Researcher: How does a small helical binder grip a surface that mixes aromatic rings with charged side chains, without stranding a charge away from water? The target is the phage/colicin/tellurite resistance cluster TerY protein from Bacillota.

Target sequence: MLNEFVRQEARPLPVILMLDVSGSMYSDGKINALNASVKEMLETFSEEDSIKAEIHVSIVTFGGRANLHTDLKPAREITFTDMSANGGTPLGEALDIVTELINNKEKLPSRSYRPSIILVSDGQPNDSQWEAKLQSFIESGRTAKCDRWSLGIGQDADMSMLQTFMNDPEKRVFKAEDANQISKFFRFITSTSIARTKSQNPNVVTKEQKTFDPFAGEDLTY

Starting minibinder: SPTAADLIRAILSENGDEDTVVRAGQRFIREMSDDERFDLMGLAVILEDELARNGGEGSEEKRRILRKLFNMAMEELQRDDDQ

Computed backbone of the complex, before any changes:
């Protein structure tokens, strides 16, 4: 078997969801809308049949405590379990879990496409050290190199934190006041991720590209 | 959507000043459906990334236009929030 030299597997395109499931998410149907939107996204991803890329999804929830709800694996292999809302908003714990996941080269090998990390929250973080952990997450290491997008749900969402998470002054936090707008955000994530499975993203340094892609471990065609 | 791709192709081939091109794009985006806006946003992200890696002379202006189109489409998706 000589398959290691000749790549036969589609490259993973990771989508990592960081989902606020704190007690406030119980109100106004927020958690039900979130569950429905994630299910729809996973169903749409499962129908994609790209030769070059395979969408992998992980779900990290934070409410009361942070949990790895769904380990990183192909979207078509995921059986989604509805999330329940409770507790506080431990963003720092969620950042730790995602950092460990992204740094795990067995789960997320260097040949993977650049991950997208999606933060969804309706409130303010309340665990110790969350600000310092957020700053490290966006400034250094593999997490700093990922694509990051934010959704703020409702009027109490910490929009400053959500903007900081993206670390890009040209990106704007998507705000949702109802289930339809939550669905619109997830349709954006779905459509963009699927479009990425078709793009060419060669691992070739150009004059305009000063930043090295830290996930480029082998000479793979993007 | 052909509509989103056609807009991006037309805008990136224009030789007019950036403000004129962006205003034309804004008008088109306001008339788009939400599905077309999602397509535009996805295409803008991919094309900007491609230009960052493989673009030549003049690519920075095209990248800036794409970022502006993305933000305008996102703002249109959010206008229902203001009702």
């Amino acid at each position: 078997m000589l398959n290691e030299f000749v790549r036969q597997e589609a490259r993973p395109l990771p989508v990592i969801l960081m989902l606020d499931v704190s007690g406030s998410m119980y109100s106004d149907g927020k958690i039900n809308a979130l569950n429905a939107s994630v299910k729809e996204m996973l169903e749409t991803f499962s129908e994609e049949d790209s030769i070059k890329a395979e969408i992998h999804v992980s779900i990290v929830t934070f409410g009361g405590r942070a949990n790895l709800h769904t380990d990183l694996k192909p979207a078509r292999e995921i059986t989604f379990t509805d999330m329940s809302a409770n507790g506080g908003t431990p963003l720092g714990e969620a950042l730790d879990i995602v950092t460990e996941l992204i740094n795990n080269k067995e789960k997320l090998p260097s040949r993977s496409y650049r991950p997208s990390i999606i933060l969804v929250s309706d409130g303010q973080p309340n665990d110790s050290q969350w600000e310092a952990k957020l700053q490290s997450f966006i400034e250094s290491g593999r997490t700093a190199k990922c694509d990051r997008w934010s959704l703020g749900i409702g009027q109490d969402a910490d929009m400053s934190m959500l903007q900081t998470f993206m670390n890009d002054p040209e990106k704007r936090v998507f705000k949702a006041e109802d289930a339809n707008q939550i669905s619109k955000f997830f349709r954006f994530i779905t459509s963009t991720s699927i479009a990425r499975t078709k793009s060419q993203n060669p691992n070739v340094v150009t004059k305009e590209q000063k930043t090295f892609d830290p996930f480029a471990g082998e000479d793979l065609t993007y | 959507s052909p509509t989103a791709a056609d807009l991006i192709r037309a805008i990136l081939s224009e030789n007019g000043d950036e403000d004129t091109v962006v205003r034309a794009g804004q008008r088109f985006i306001r008339e788009m459906s939400d599905d077309e806006r999602f397509d535009l946003m996805g295409l803008a992200v991919i094309l900007e990334d491609e230009l960052a890696r493989n673009g030549g002379e003049g690519s920075e202006e095209k990248r800036r236009i794409l970022r502006k189109l993305f933000n305008m489409a996102m703002e249109e998706l959010q206008r229902d929030d203001d009702q």

Modeller: Every structure and binding effect here is inferred by computation, not observed. The starting binder lays helices 3 and 4 across the target's Trp149, Phe174 and Phe188, with salt bridges around them. Each mutant is compared with the baseline, the best design so far.

Researcher: Is binding enhanced by M41P with E75N?

Modeller: No, it is predicted to be greatly diminished. Met41 in binder helix 3 touched target Phe188, and Glu75 in helix 4 paired with target Arg172. The mutant has no reliable placement. Proline may disrupt the helix, and asparagine lacks the charge, but their effects are inseparable here.

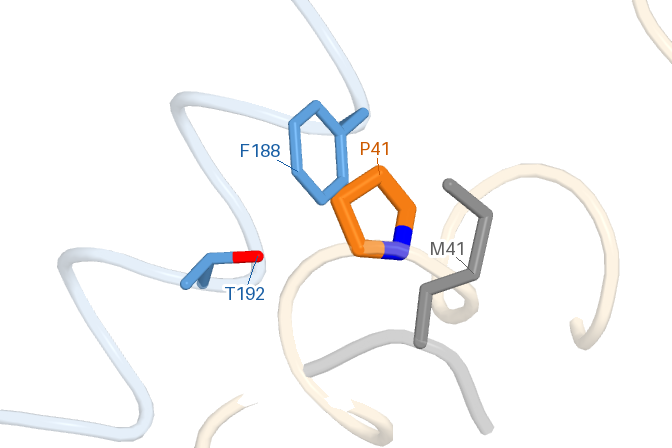
M41P overlaid on the earlier pose by target Phe188 and Thr192, with the old side chain gray, the new orange and target residues blue. The close-ups each come from a single predicted structure, whose polar contacts are dashed; only those that persist from model to model count as bonds in the text.

Researcher: Briefly: N71Q with Q78D, and binding?

Modeller: Predicted to impair it severely. In binder helix 4, Asn71 hydrogen-bonded to the target's Glu170 backbone and touched Arg172, while Gln78 met target Phe174. No dependable pose emerges. Glutamine may overshoot that bond, and aspartate is a poor partner for an aromatic face.

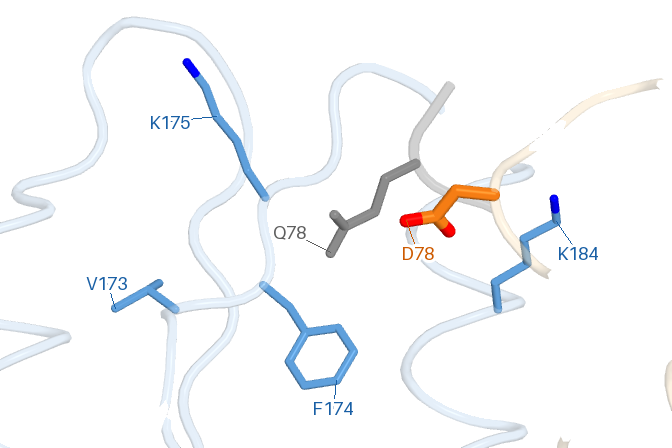
Q78D near target Phe174 and Lys184.

Researcher: Is D35S with E75I worth synthesizing for tighter binding?

Modeller: No, it is expected to bind worse, and its position is uncertain. Binder Asp35, in helix 3, and Glu75 formed salt bridges with target Arg187 and Arg172 respectively. Neither replacement is charged, which plausibly explains the loss.

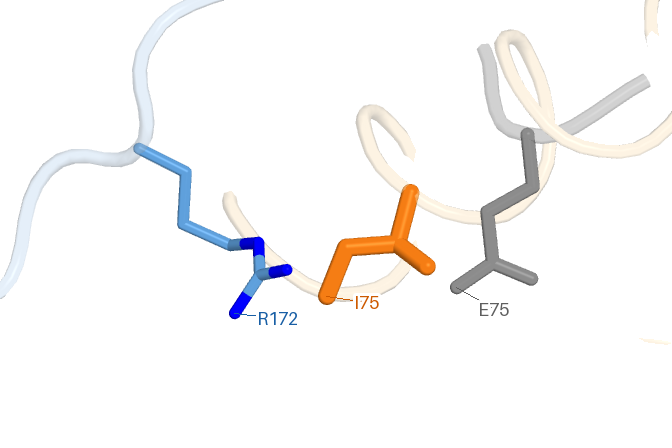
E75I beside target Arg172.

Researcher: Does A5R enhance binding?

Modeller: No, predicted binding is essentially unaltered. Ala5 in binder helix 1 had no lasting contact, whereas arginine reaches target Phe215. The pose shifts, bringing binder Arg9, Leu47 and Leu51 against the same target loop. Extra contacts need not bring a gain, and Ala5 stays.

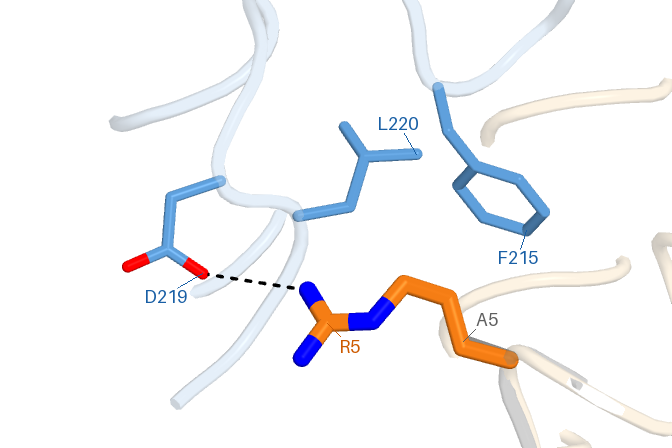
A5R near target Phe215, with the old binder overlaid on the new pose.

Researcher: What do F38H and D81E do to binding?

Modeller: Impair it badly, by prediction, leaving no trustworthy pose. Phe38 in binder helix 3 nestled against target Lys184, Arg187 and Phe188, while Asp81 in the binder's tail made no regular contact. The smaller, more polar histidine is the likelier cause, though it is not tested alone.

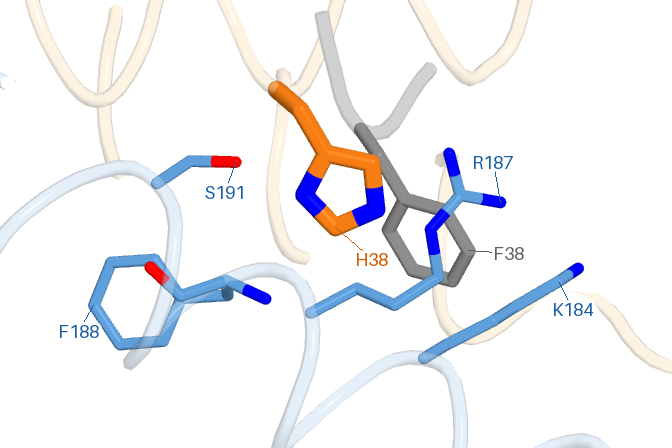
F38H among target Lys184, Arg187 and Phe188.

Researcher: Is L47A with Q78M worth making?

Modeller: Yes, likely so: the predicted gain is large, and this becomes the baseline. Binder position 47, in helix 3, stays off the target. Gln78 met only target Phe174; Met78 adds Gln181 and Lys184, with a backbone hydrogen bond to Gln181. The pose shifts, and binder Pro2, Ala10 and Glu14 meet target Phe212, Pro214 and Phe215. Flexible, nonpolar methionine plausibly suits the ring, but Ala47 may contribute indirectly.

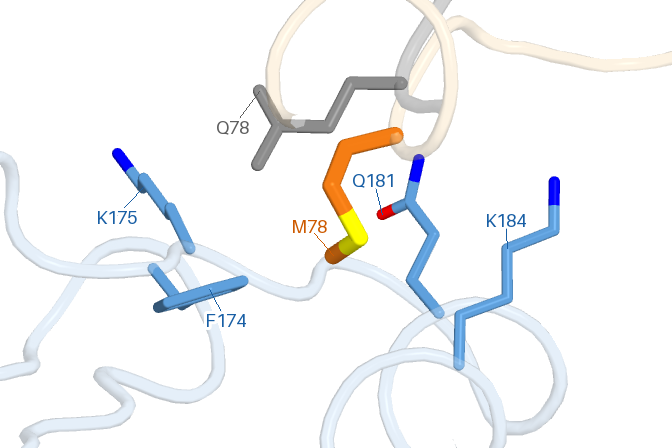
Q78M near target Phe174, Gln181 and Lys184, with the old binder overlaid on the new pose.

Researcher: Is binding enhanced by F70K with N71E?

Modeller: No, it is computed to fall sharply. Phe70 in binder helix 4 touched target Trp149, Phe174 and Phe188; lysine holds none of them. Glu71 gains a salt bridge to target Arg172 but loses the bond to Glu170's backbone. Binder Met41, Val45 and Ile46 also lose contacts. New contacts elsewhere apparently cannot replace that aromatic packing.

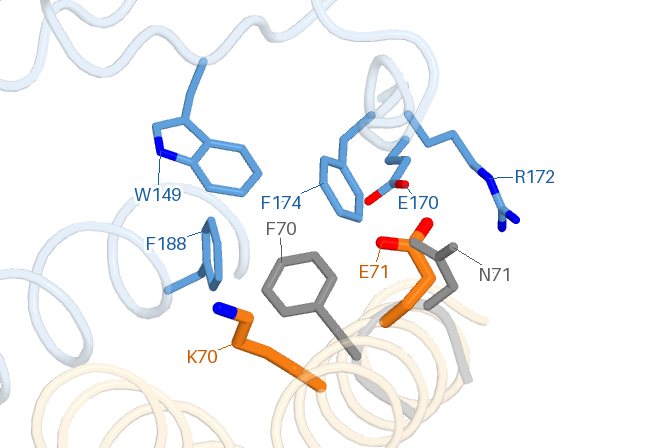
F70K and N71E by target Trp149, Arg172 and Phe188.

Researcher: Briefly: M78Q with D81S?

Modeller: A large predicted loss. The pose moves, and binder Gln78 only grazes target Arg172, Lys175 and Gln181, giving up methionine's hold on Phe174. Binder Ser81 skims Gln181. Since Ala47 is still present, this suggests Met78 matters, although D81S clouds the comparison.

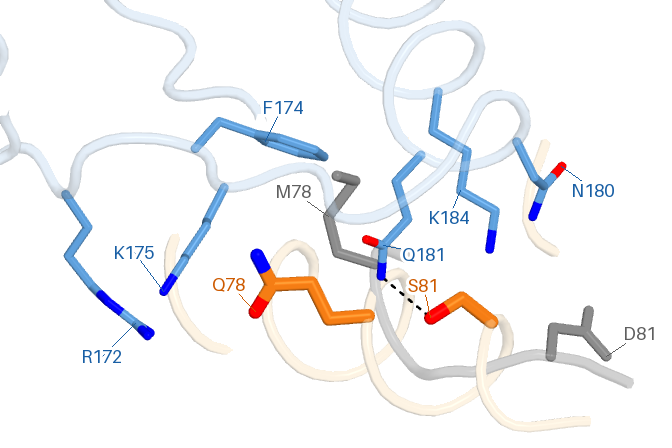
M78Q and D81S near target Phe174 and Gln181.

Researcher: Would M41W with G42S be worth synthesizing?

Modeller: No, it probably binds far worse. In binder helix 3, Trp41 retains methionine's contacts with target Phe174 and Phe188. Gly42 only brushed target Thr192; serine hydrogen-bonds to that residue's backbone and to Ser191. However, binder Asp35, Phe70 and Leu77 lose their contacts with target Arg187, Phe188 and Lys184 respectively. The added bulk may wedge the surfaces apart.

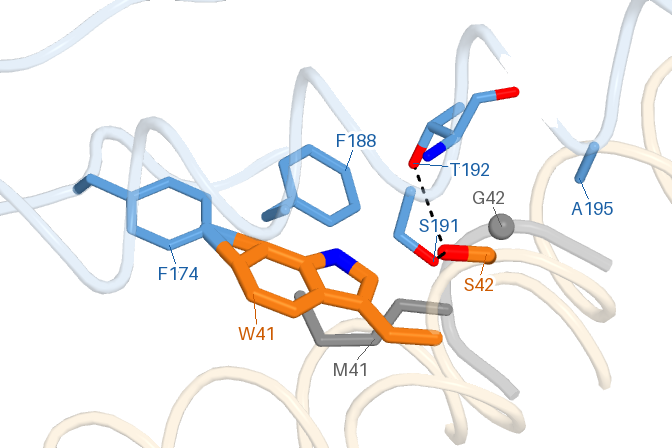
M41W and G42S against target Phe174, Phe188, Ser191 and Thr192.

Researcher: Do M41K and L77A enhance binding?

Modeller: No, the prediction is much weaker binding, with no settled placement. Binder Met41 lay against target Phe174 and Phe188, where lysine would probably bury a charge. Leu77 in binder helix 4 leaned on target Lys184 and bonded to it through the backbone; alanine offers less packing surface.

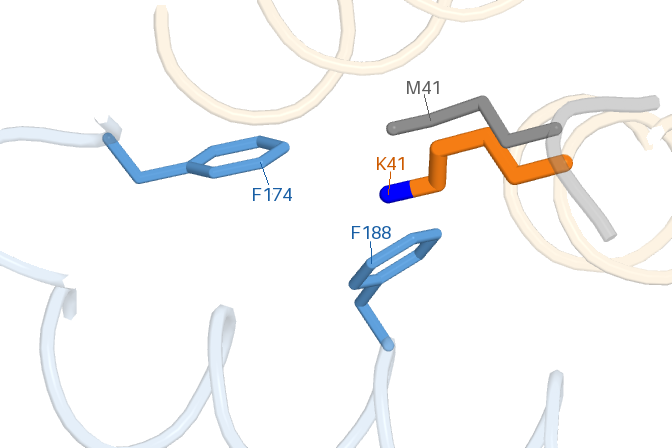
M41K beside target Phe174 and Phe188.

Researcher: And the effect of R9L with D34V?

Modeller: They are predicted to impair binding. Arg9 in binder helix 1 skimmed target Gln209 and Thr211, and leucine loses touch. In helix 3, Asp34 grazed target Lys184, while valine grazes Arg187. Such faint contacts do not readily explain the decline.

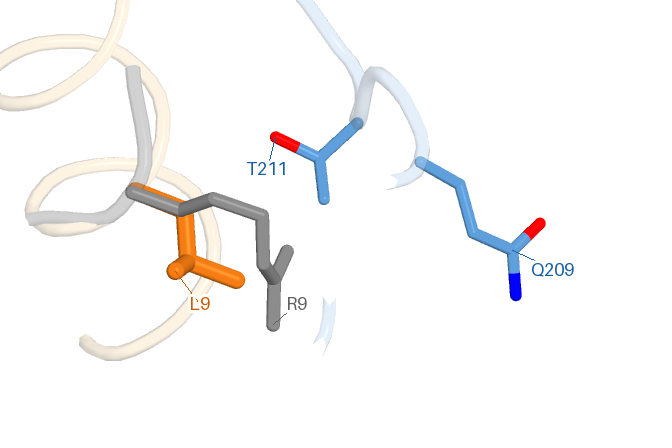
R9L near target Gln209 and Thr211.

Researcher: Is G42A worth making?

Modeller: Yes, it is predicted to bind better and becomes the baseline. Where binder Gly42 scarcely reached target Thr192, alanine rests against Ser191 and Thr192. Binder Arg67 and Asp81 gain salt bridges to target Glu170 and Lys184, though Met78 leaves Lys184. The methyl probably fills a small gap and steadies the helix. Serine's earlier result came with Trp41, so its own effect is unknown.

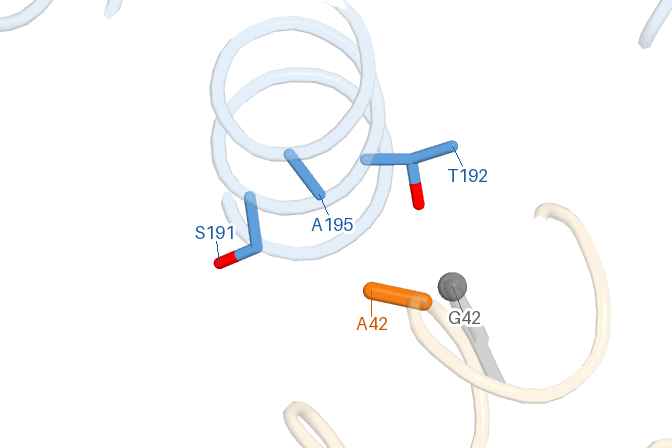
G42A facing target Ser191, Thr192 and Ala195.

Researcher: Is binding enhanced by M78G with D80A?

Modeller: No, it is predicted to drop steeply. Binder Gly78 keeps the backbone bond to target Gln181 but has no side chain to cover Phe174. In the binder's tail, Ala80 loses aspartate's slight contact with Gln181, and the pose shifts. The backbone bond alone seems insufficient.

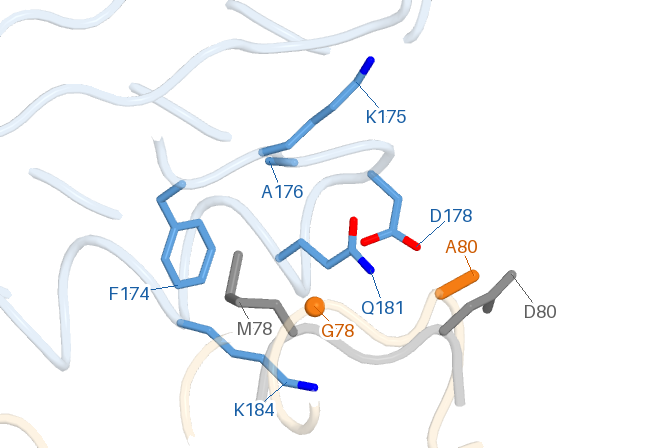
M78G and D80A near target Phe174 and Gln181.

Researcher: Briefly: D35E with M78K?

Modeller: Heavily impaired binding, by prediction. Binder Glu35 loses aspartate's salt bridge to target Arg187 despite keeping the charge. Lys78 abandons target Phe174 and Gln181, merely brushing Val173. Binder Leu7 and Ala10 leave target Phe215, and Asp49 approaches the like-charged target Asp147. Both reach and nonpolar character may matter.

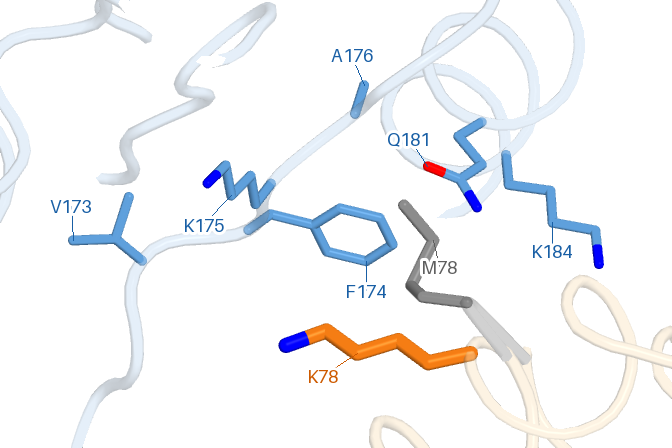
M78K near target Val173, Phe174 and Gln181.

Researcher: Is E50H worth synthesizing?

Modeller: Probably not; predicted binding looks unchanged. Neither side chain at this position in binder helix 3 engages the target consistently. The pose shifts, separating binder Leu7 and Ala24 from target Phe215 and Asp81 from Lys184, at no evident cost. Glu50 stays.

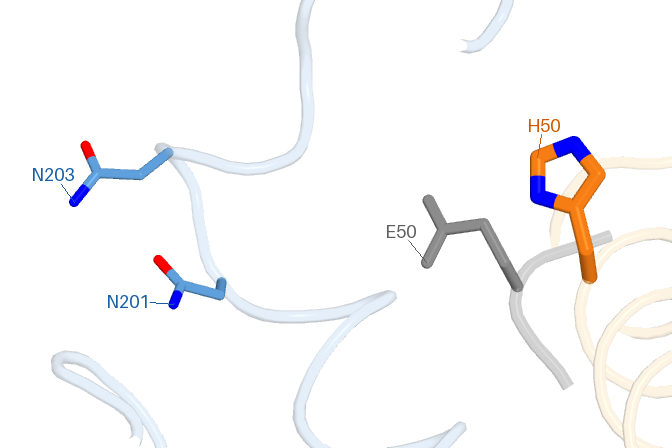
E50H near target Asn201 and Asn203.

Researcher: Do I46V and M74Q enhance binding?

Modeller: Yes, predicted binding is enhanced, and both join the baseline. In binder helix 3, the smaller Val46 keeps isoleucine's contacts with target Ala195 and Arg196. In helix 4, Met74 touched target Arg172 and Phe174; glutamine stays against the ring and hydrogen-bonds to Arg172's backbone. Satisfying that polar group may help, but neither substitution is isolated.

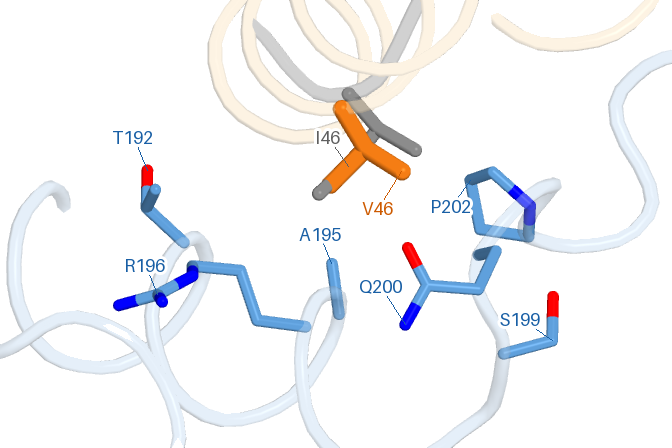
I46V beside target Ala195 and Arg196.

Researcher: What do D39K and D49N do to binding?

Modeller: No appreciable effect is predicted, so neither is kept. Both lie in binder helix 3, where position 39 stays clear of the target. Asn49 gives up aspartate's salt bridge with target Arg114 and only skims it and Asp147. Losing closeness to Arg114 may cost little, or Lys39 may compensate.

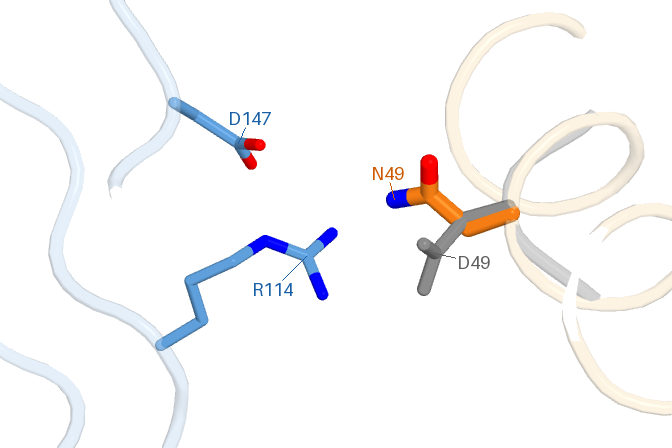
D49N near target Arg114 and Asp147.

Researcher: Which design comes out best overall?

Modeller: The one carrying G42A, I46V, L47A, M74Q and Q78M. Its modelled interface is confident, and it is predicted to bind far better than the start.

Final sequence: SPTAADLIRAILSENGDEDTVVRAGQRFIREMSDDERFDLMALAVVAEDELARNGGEGSEEKRRILRKLFNMAQEELMRDDDQ

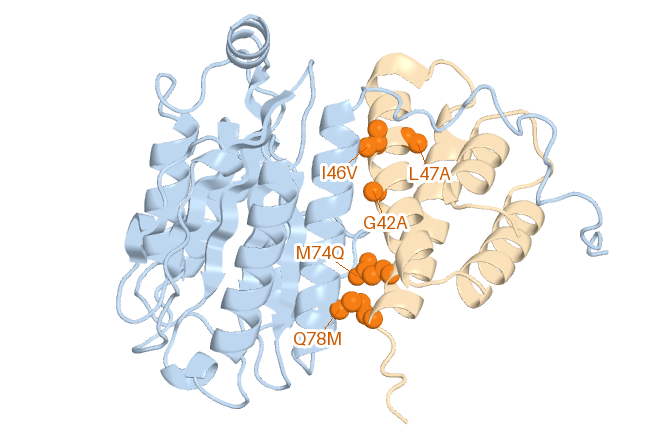
The final complex, target pale blue and binder pale orange, with side chains that differ from the start as orange spheres.

Researcher: What does this target want from a binder?

Modeller: The predictions favor nonpolar cover for the target's Trp149, Phe174 and Phe188, supplied by binder Phe38, Met41, Val45, Phe70 and Met78, with Leu77 against target Lys184. They favor a small alanine at binder position 42 and a compact hydrophobe at 46. Binder helices 1 and 2 also meet the target's Phe212, Pro214 and Phe215, though those contacts vary with the pose.

Around that core, the favored design uses binder Asn71 and Gln74 to bond to target backbone, and Asp35 and Glu75 to pair with target Arg187 and Arg172. Most of this evidence comes from paired substitutions, so individual roles remain inferences. The predictions argue against proline or extra bulk at binder position 41, charge at 41, 70 or 78, glutamine or glycine at 78, and trading aromatic packing for polar contacts.